Mutating a nanobody against ribonuclease VapC

The target is ribonuclease VapC: MILADTSVWIDHFRQVDAELRTIIEHDRLLCHPAVVGELALGSLRDRERVITFLAAQRQAFVATHDEVMTMIDRHGIFSMGIGYTDAHLLASILLDRRAALWTKDKRLQAAAEKAGASLHKPAHPRN

The starting binder is a nanobody (VHH): QVQLVESGGGVVQPGRSLRLSCAASGFTGIYIWSGWYRQAPGKQRELVASILTGRGRTNYADSVKGRFTISRDNSKNTMYLQMNSLKPEDTAVYYCAKLVFVEFGAETYWGQGTQVTVSS

Predicted starting complex, target first:
């Protein structure tokens, strides 16, 4: 299962990502409520149907605030330029061995590596 | 350009079956939902059946539930509507529609429509 972060979705909205299409079509997409929330704050055409689609996908396990704080301290992933939503995504990946994070943010990639969170490597990387 | 082309419409007697097809071409994006709508003369266009991309969750109008089946073949980029036990009230122009991701959201694309006529 592949958890795509906000950066992946924003790039897709600018230019269709063939890897994201494949993941969706094969029922491998994992959605996190925090990512859906970030997208929902944007200006989206047909916003309600986009949000309904994301809510109908497989949902990530959501860590508690305390679990996220414990993960941050234990792995030392502070001062790396990631946000609280990013930390929630990392916590979800660490709680679910079958999940891998897909992000285009180099800082989040570095934090994932430091925390031992699995990263998805696209079959056809895009710059 | 994105094109949705319906086929399989026609004139049939009550109780007979038809299978509608919707072939998509010229599209490289992601479909969110695919569906069949119909419009009888003087009436509003109504949803008949839909299918969610990926998970394949289906939804049907109450008037067709148990008689119509939506399906798709992703390898052929084609969607189907199997229409069994047809009734005169099923007479309409049938449209395929796809909700697709576009720049900053989604938009609906429509086919040209195919006529289905159920009469004695």

All structures and binding outcomes here are computed predictions, not laboratory measurements. Numbering is sequential along each chain, with no antibody scheme.

The site on VapC combines a largely hydrophobic helical surface, including Trp9, His12, Phe13, Ile24, Val50 and Phe53, with charged residues such as Arg21, Glu25, Asp27, Arg45, Arg49 and Arg58. The nanobody meets it with all three binding loops, CDR1 to CDR3. Each step mutates the current lead, meaning the best design so far.

1. The mutation p.Phe104Gly removes a CDR3 ring where the backbone hydrogen-bonds to that of target Arg45. Predicted affinity improves, and the variant becomes the current lead. Gly104 keeps that bond and adds one to the backbone of target Phe13, while binder Val102 now rests against Arg45. Shedding a bulky hydrophobic group may let the loop settle closer.

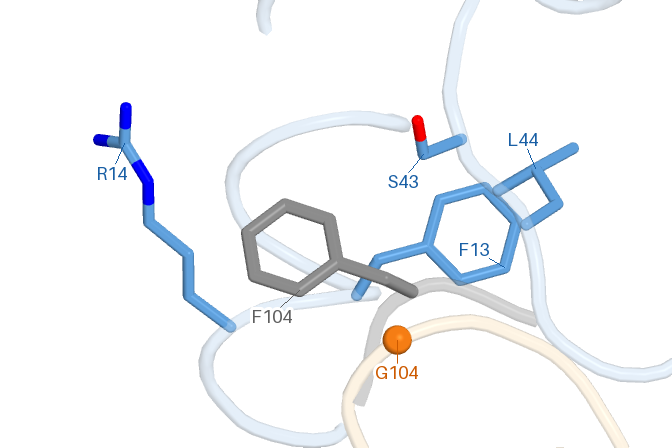
The p.Phe104Gly site, with the old side chain gray, the new residue orange, and target Phe13, Arg14, Ser43 and Leu44 blue. The close-ups each come from a single predicted structure, whose polar contacts are dashed; the text follows the consensus of the predictions, so the two can differ.

2. In CDR2, p.Gly54Asp replaces a glycine that grazes target Ile24, Glu25 and Asp27. With this mutation, binding is expected to weaken sharply. The complex cannot be modelled reliably. There may be little room for a side chain, especially an acidic one beside two target carboxylates.

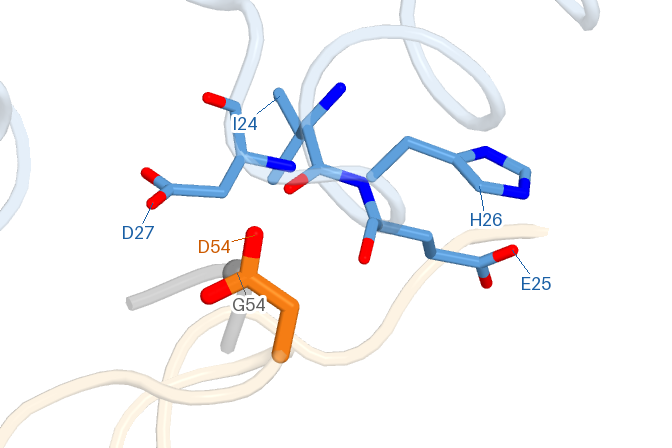
The p.Gly54Asp variant laid onto the earlier pose, beside target Ile24, Glu25, His26 and Asp27.

3. The mutation p.Arg55Gln neutralizes a CDR2 residue that hydrogen-bonds to the backbone of target Ala56 and lies against Gln57 and the like-charged Arg58. Binding is predicted to be poorer. Gln55 keeps the hydrogen bond and touches target Asp27 in place of Gln57 and Arg58. The lost packing may outweigh any relief from repulsion in this design.

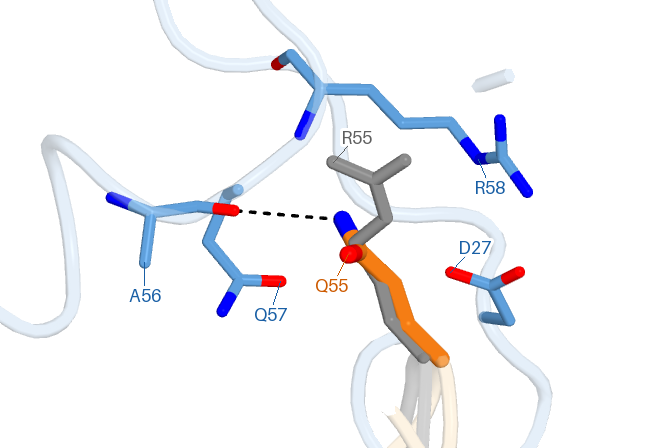
The p.Arg55Gln site with target Asp27, Ala56, Gln57 and Arg58.

4. In CDR1, p.Ile32Phe enlarges a side chain resting on target Phe53. The variant's computed affinity comes out far behind the current lead's. No dependable binding geometry emerges, perhaps because a rigid ring cannot fit the space isoleucine fills.

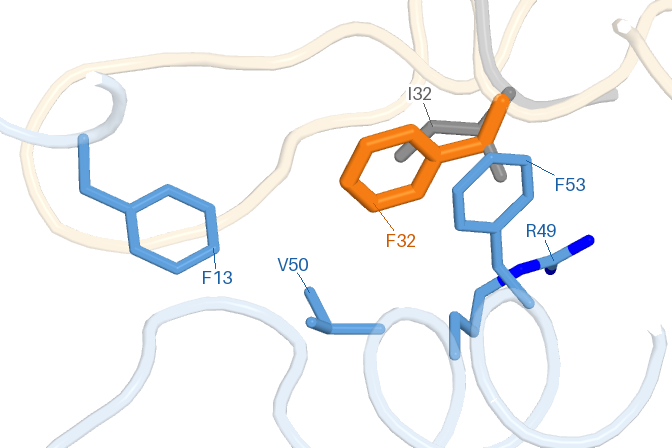
The p.Ile32Phe site with target Phe13, Arg49, Val50 and Phe53.

5. The mutation p.Phe101Ser removes the CDR3 ring lodged among target Trp9, His12, Phe13, Val50 and Phe53. This variant is predicted to bind far less tightly, and its placement is uncertain. A small polar serine presumably leaves the aromatic pocket unfilled.

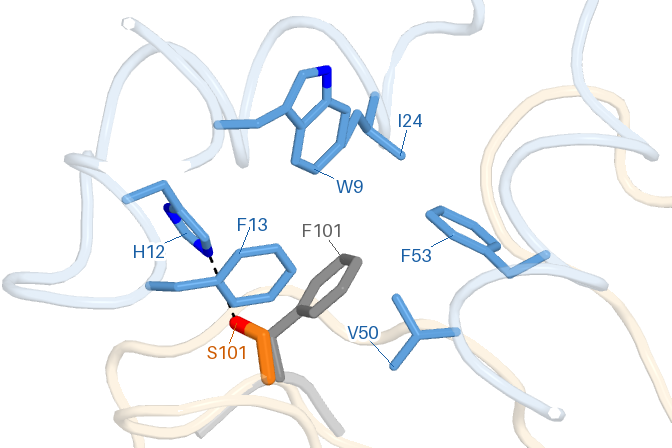
The p.Phe101Ser site with target Trp9, His12, Phe13, Val50 and Phe53.

6. In CDR1, p.Ile30Ser shortens a residue touching target His12, Val16, Leu20, Arg21 and Ile24. Predicted affinity declines steeply. Ser30 retains only Arg21, and new hydrogen bonds from binder Tyr37 and Thr108 to target Arg49 and Asp46, respectively, apparently cannot repay the lost hydrophobic packing.

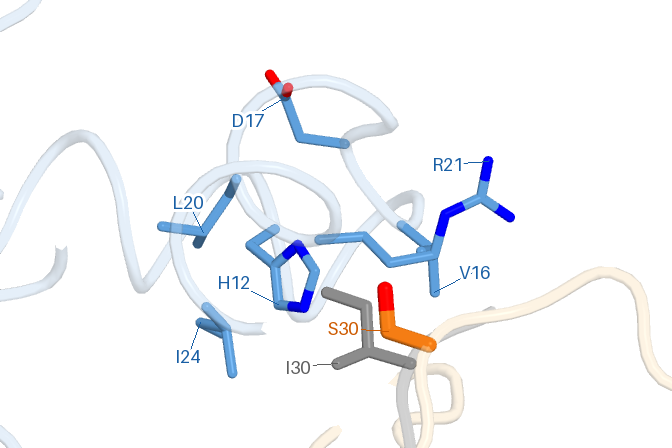
The p.Ile30Ser site with target His12, Val16, Leu20, Arg21 and Ile24.

7. This step pairs p.Gly104Leu with p.Glu107Asp in CDR3. Gly104 bonds to the backbones of target Phe13 and Arg45, and Glu107 forms a salt bridge with Arg45. With both applied, binding is expected to weaken greatly. No reliable complex results. Leucine may crowd the loop, or the shorter aspartate may reach Arg45 poorly, but the effects cannot be separated.

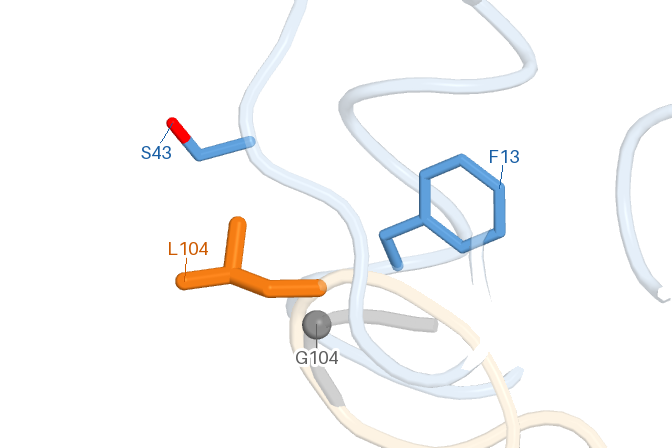
The p.Gly104Leu site with target Phe13 and Ser43.

8. The mutation p.Val102Trp enlarges a CDR3 residue lying against target Arg45. Binding is predicted to be much poorer. The nanobody has no well-defined position on the target, which suggests that the indole is too large for this part of the loop.

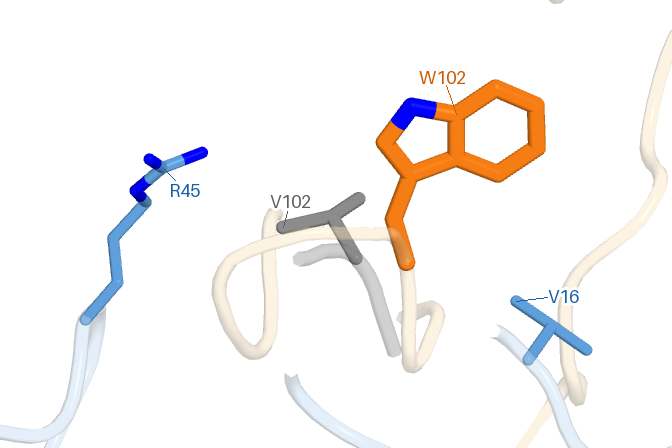
The p.Val102Trp site with target Val16 and Arg45.

9. Here p.Gly54Val, at the glycine skimming target Ile24, Glu25 and Asp27, accompanies p.Glu107Asp, at the salt bridge to target Arg45. Computed affinity falls far behind the current lead's, and the binding geometry is unresolved. Crowding at position 54 would agree with step 2, but p.Glu107Asp, shared with step 7, could also be responsible.

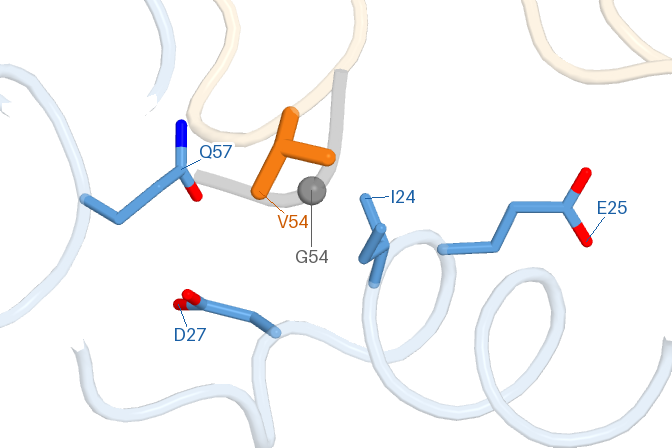
The p.Gly54Val site with target Ile24, Glu25, Asp27 and Gln57.

10. The mutation p.Ile32Val trims one carbon from the CDR1 side chain on target Phe53. The variant is predicted to bind less tightly. Val32 still meets Phe53, while binder Glu103 gains contact with target Arg14 and binder Val102 loses target Arg45. Taken with step 4, this suggests a space closely matched to isoleucine.

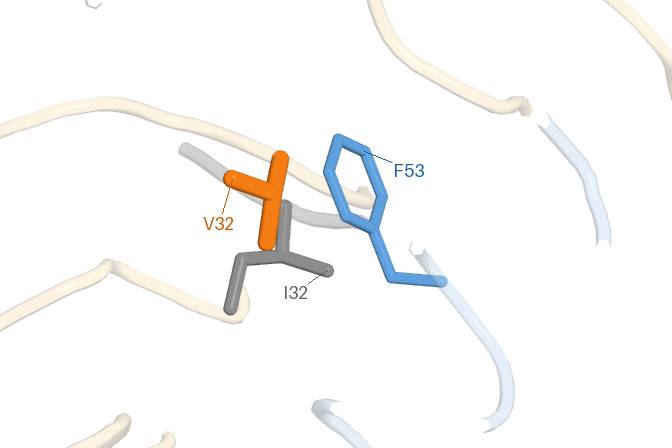
The p.Ile32Val site with target Phe53.

11. This step combines p.Thr28Asp in CDR1 with p.Leu52Ile in CDR2. Thr28 hydrogen-bonds through its backbone to target Arg21, and Leu52 touches target Phe53 and Ala56. Predicted affinity improves, and both mutations join the current lead. Asp28 only brushes target Val16 and Arg21, Ile52 keeps Phe53 alone, and binder Arg55 loses its bond to Ala56. These contacts do not explain the gain, and neither mutation can be credited separately.

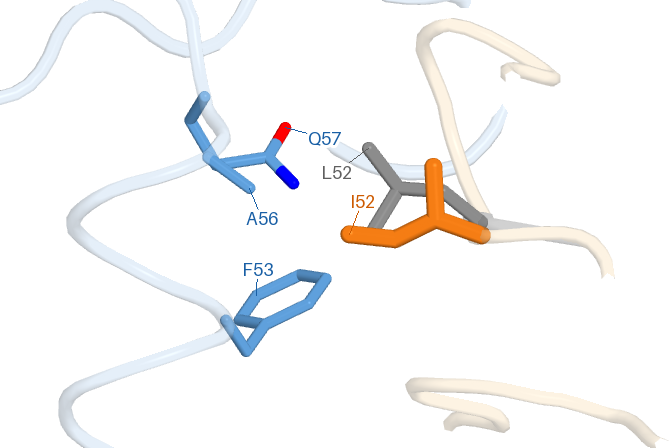
The p.Leu52Ile site with target Phe53, Ala56 and Gln57.

12. The mutation p.Gly104Asp adds a carboxylate where CDR3 pairs with the backbones of target Phe13 and Arg45. Binding is expected to remain about the same, so the current lead keeps glycine. The backbone bonds persist, binder Asp28 gains a salt bridge to target Arg21, and binder Ile30 reaches target Leu20. Position 104 seems to work through its backbone and to tolerate a small polar group.

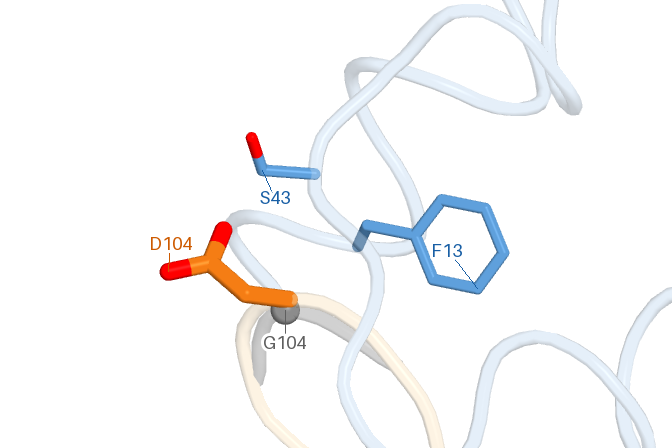
The p.Gly104Asp site with target Phe13 and Ser43.

13. Next, p.Arg55Gln is applied to a design in which Arg55 lies against target Gln57 and Arg58 without bonding to Ala56. Predicted binding is comparable, and arginine stays. Gln55 touches Gln57 and restores the Ala56 hydrogen bond. That bond may now offset lost packing, whereas in step 3 arginine already supplies it.

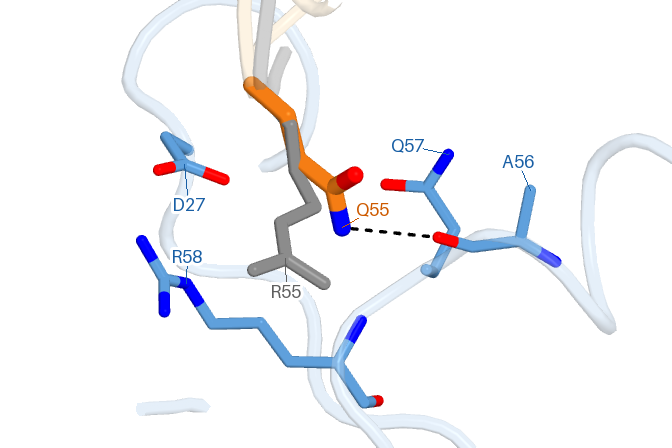
The p.Arg55Gln site with target Asp27, Ala56, Gln57 and Arg58.

14. The mutation p.Ile32Arg puts a charge at the CDR1 contact with target Phe53. Computed affinity comes out far behind the current lead's, with no trustworthy model of the complex. Burying a long, charged side chain in a snug hydrophobic space is probably costly.

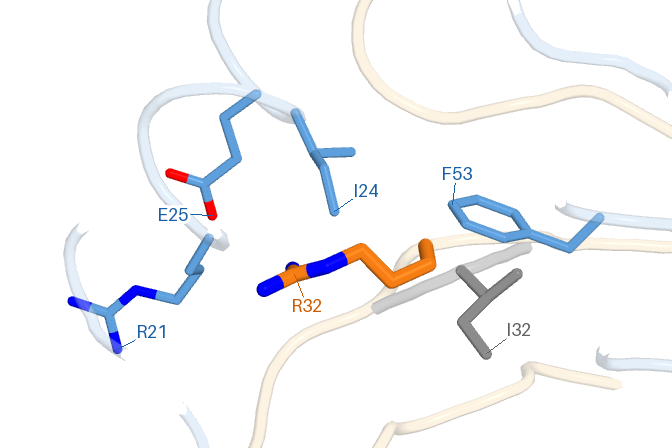
The p.Ile32Arg site with target Arg21, Ile24, Glu25 and Phe53.

15. This step joins p.Arg55His, at the contact with target Gln57 and Arg58, to p.Ala106Tyr, where the CDR3 backbone bonds to that of target Arg45. The variant is predicted to bind far less tightly and cannot be placed with confidence. Tyrosine may disturb the backbone pairing, although histidine could also contribute.

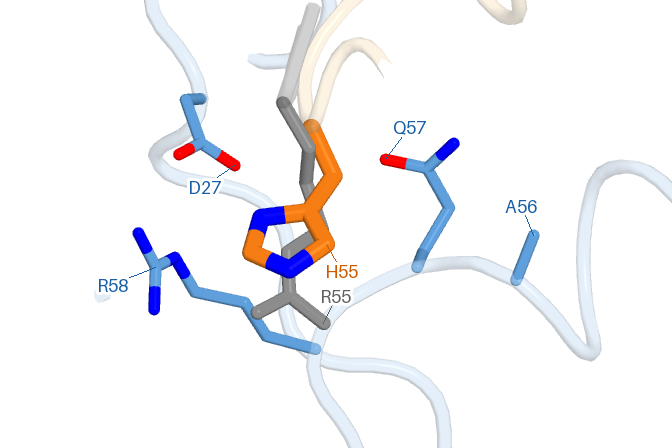
The p.Arg55His site with target Asp27, Ala56, Gln57 and Arg58.

16. In CDR1, p.Gly29Tyr adds a ring to a residue whose backbone hydrogen-bonds to target Arg21. Predicted affinity improves, and the variant becomes the current lead. Tyr29 loses that bond and makes only glancing contact with Arg21, so the contacts leave the gain unexplained.

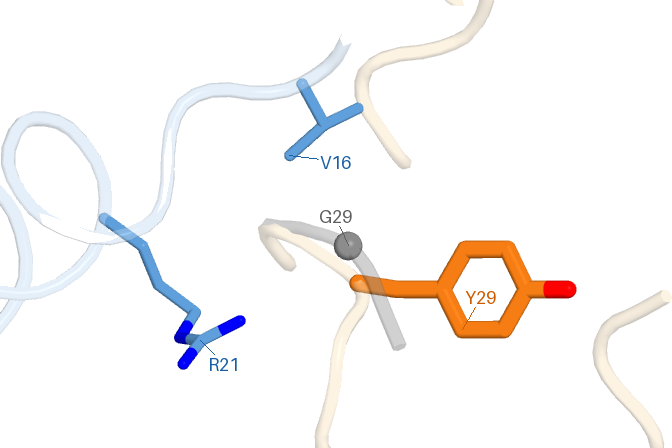
The p.Gly29Tyr site with target Val16 and Arg21.

17. Now p.Ile30Ser is made beside Tyr29, where Ile30 touches target His12, Val16 and Arg21. Binding is expected to weaken markedly. Ser30 scarcely reaches Val16 and Arg21. Binder Thr53 loses target Ile24, binder Phe101 trades target Val50 for Ile24, and binder Trp33 meets target Arg49. The isoleucine appears to help seat the neighbouring loops as well as its own.

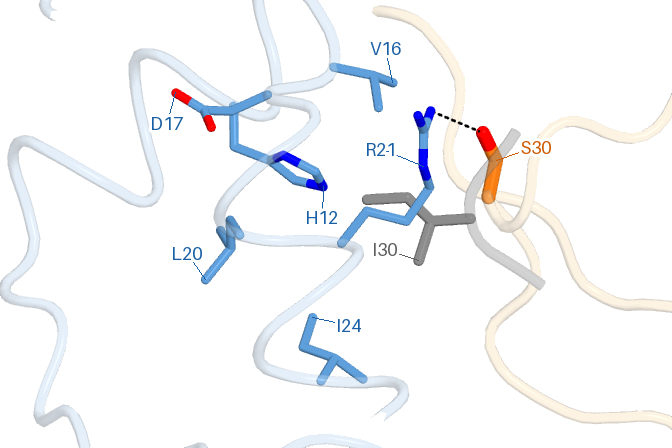
The p.Ile30Ser site with target His12, Val16, Leu20, Arg21 and Ile24.

18. In CDR2, p.Thr53Arg lengthens a residue that rests on target Ile24 and Glu25 and bonds through its backbone to target Gln57. Binding is predicted to be much poorer. Arg53 keeps only the backbone bond. Binder Ile30 and Phe101 lose target His12 and Val50, respectively, although binder Leu99 gains target Asp46. Arginine probably fits badly here and shifts the hydrophobic core of the interface.

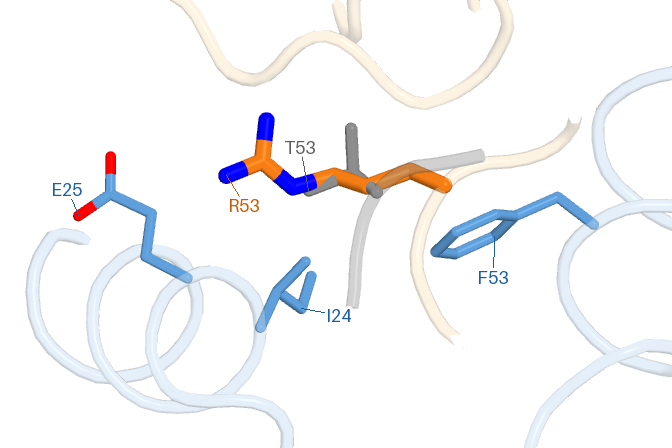
The p.Thr53Arg site with target Ile24, Glu25 and Phe53.

The best design overall comes from step 16 and carries p.Thr28Asp, p.Gly29Tyr, p.Leu52Ile and p.Phe104Gly. Its interface is modelled with confidence, and its predicted binding is far better than the starting nanobody's.

Its sequence is: QVQLVESGGGVVQPGRSLRLSCAASGFDYIYIWSGWYRQAPGKQRELVASIITGRGRTNYADSVKGRFTISRDNSKNTMYLQMNSLKPEDTAVYYCAKLVFVEGGAETYWGQGTQVTVSS

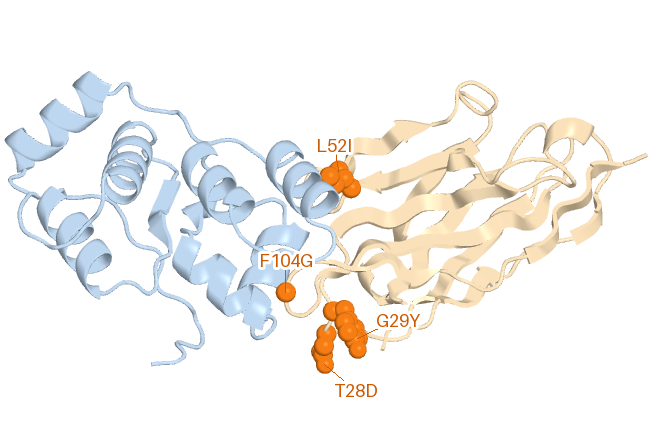
The whole final complex, with VapC pale blue, the nanobody pale orange, and side chains that differ from the start as orange spheres.

Against VapC, the predictions favor a closely fitted hydrophobic core. The binder's aromatic Phe101 fills the pocket formed by target Trp9, His12, Phe13, Val50 and Phe53. Binder Ile30 covers target His12, Val16 and Arg21, while binder Ile32 and Ile52 meet target Phe53. At position 32, isoleucine is preferred to the smaller, aromatic and charged alternatives tried.

Around this core, they favor compact binder residues: Thr53, Gly54, Val102, and glycine or aspartate at 104. Target Arg45 is held by the backbones of binder positions 104 and 106 and a salt bridge from Glu107, and target Arg49 by binder Leu99 and Thr108. Tyr29 and the pairing of Asp28 with Ile52 are favored for unclear reasons, while glutamine matches arginine at 55 in only one of the designs tried.

The changes to avoid are serine at 30 or 101, bulky side chains at 32, 53 or 102, and aspartate at 54. Val54, His55, Leu104, Tyr106 and Asp107 also warrant caution, although their predicted losses come only from paired mutations.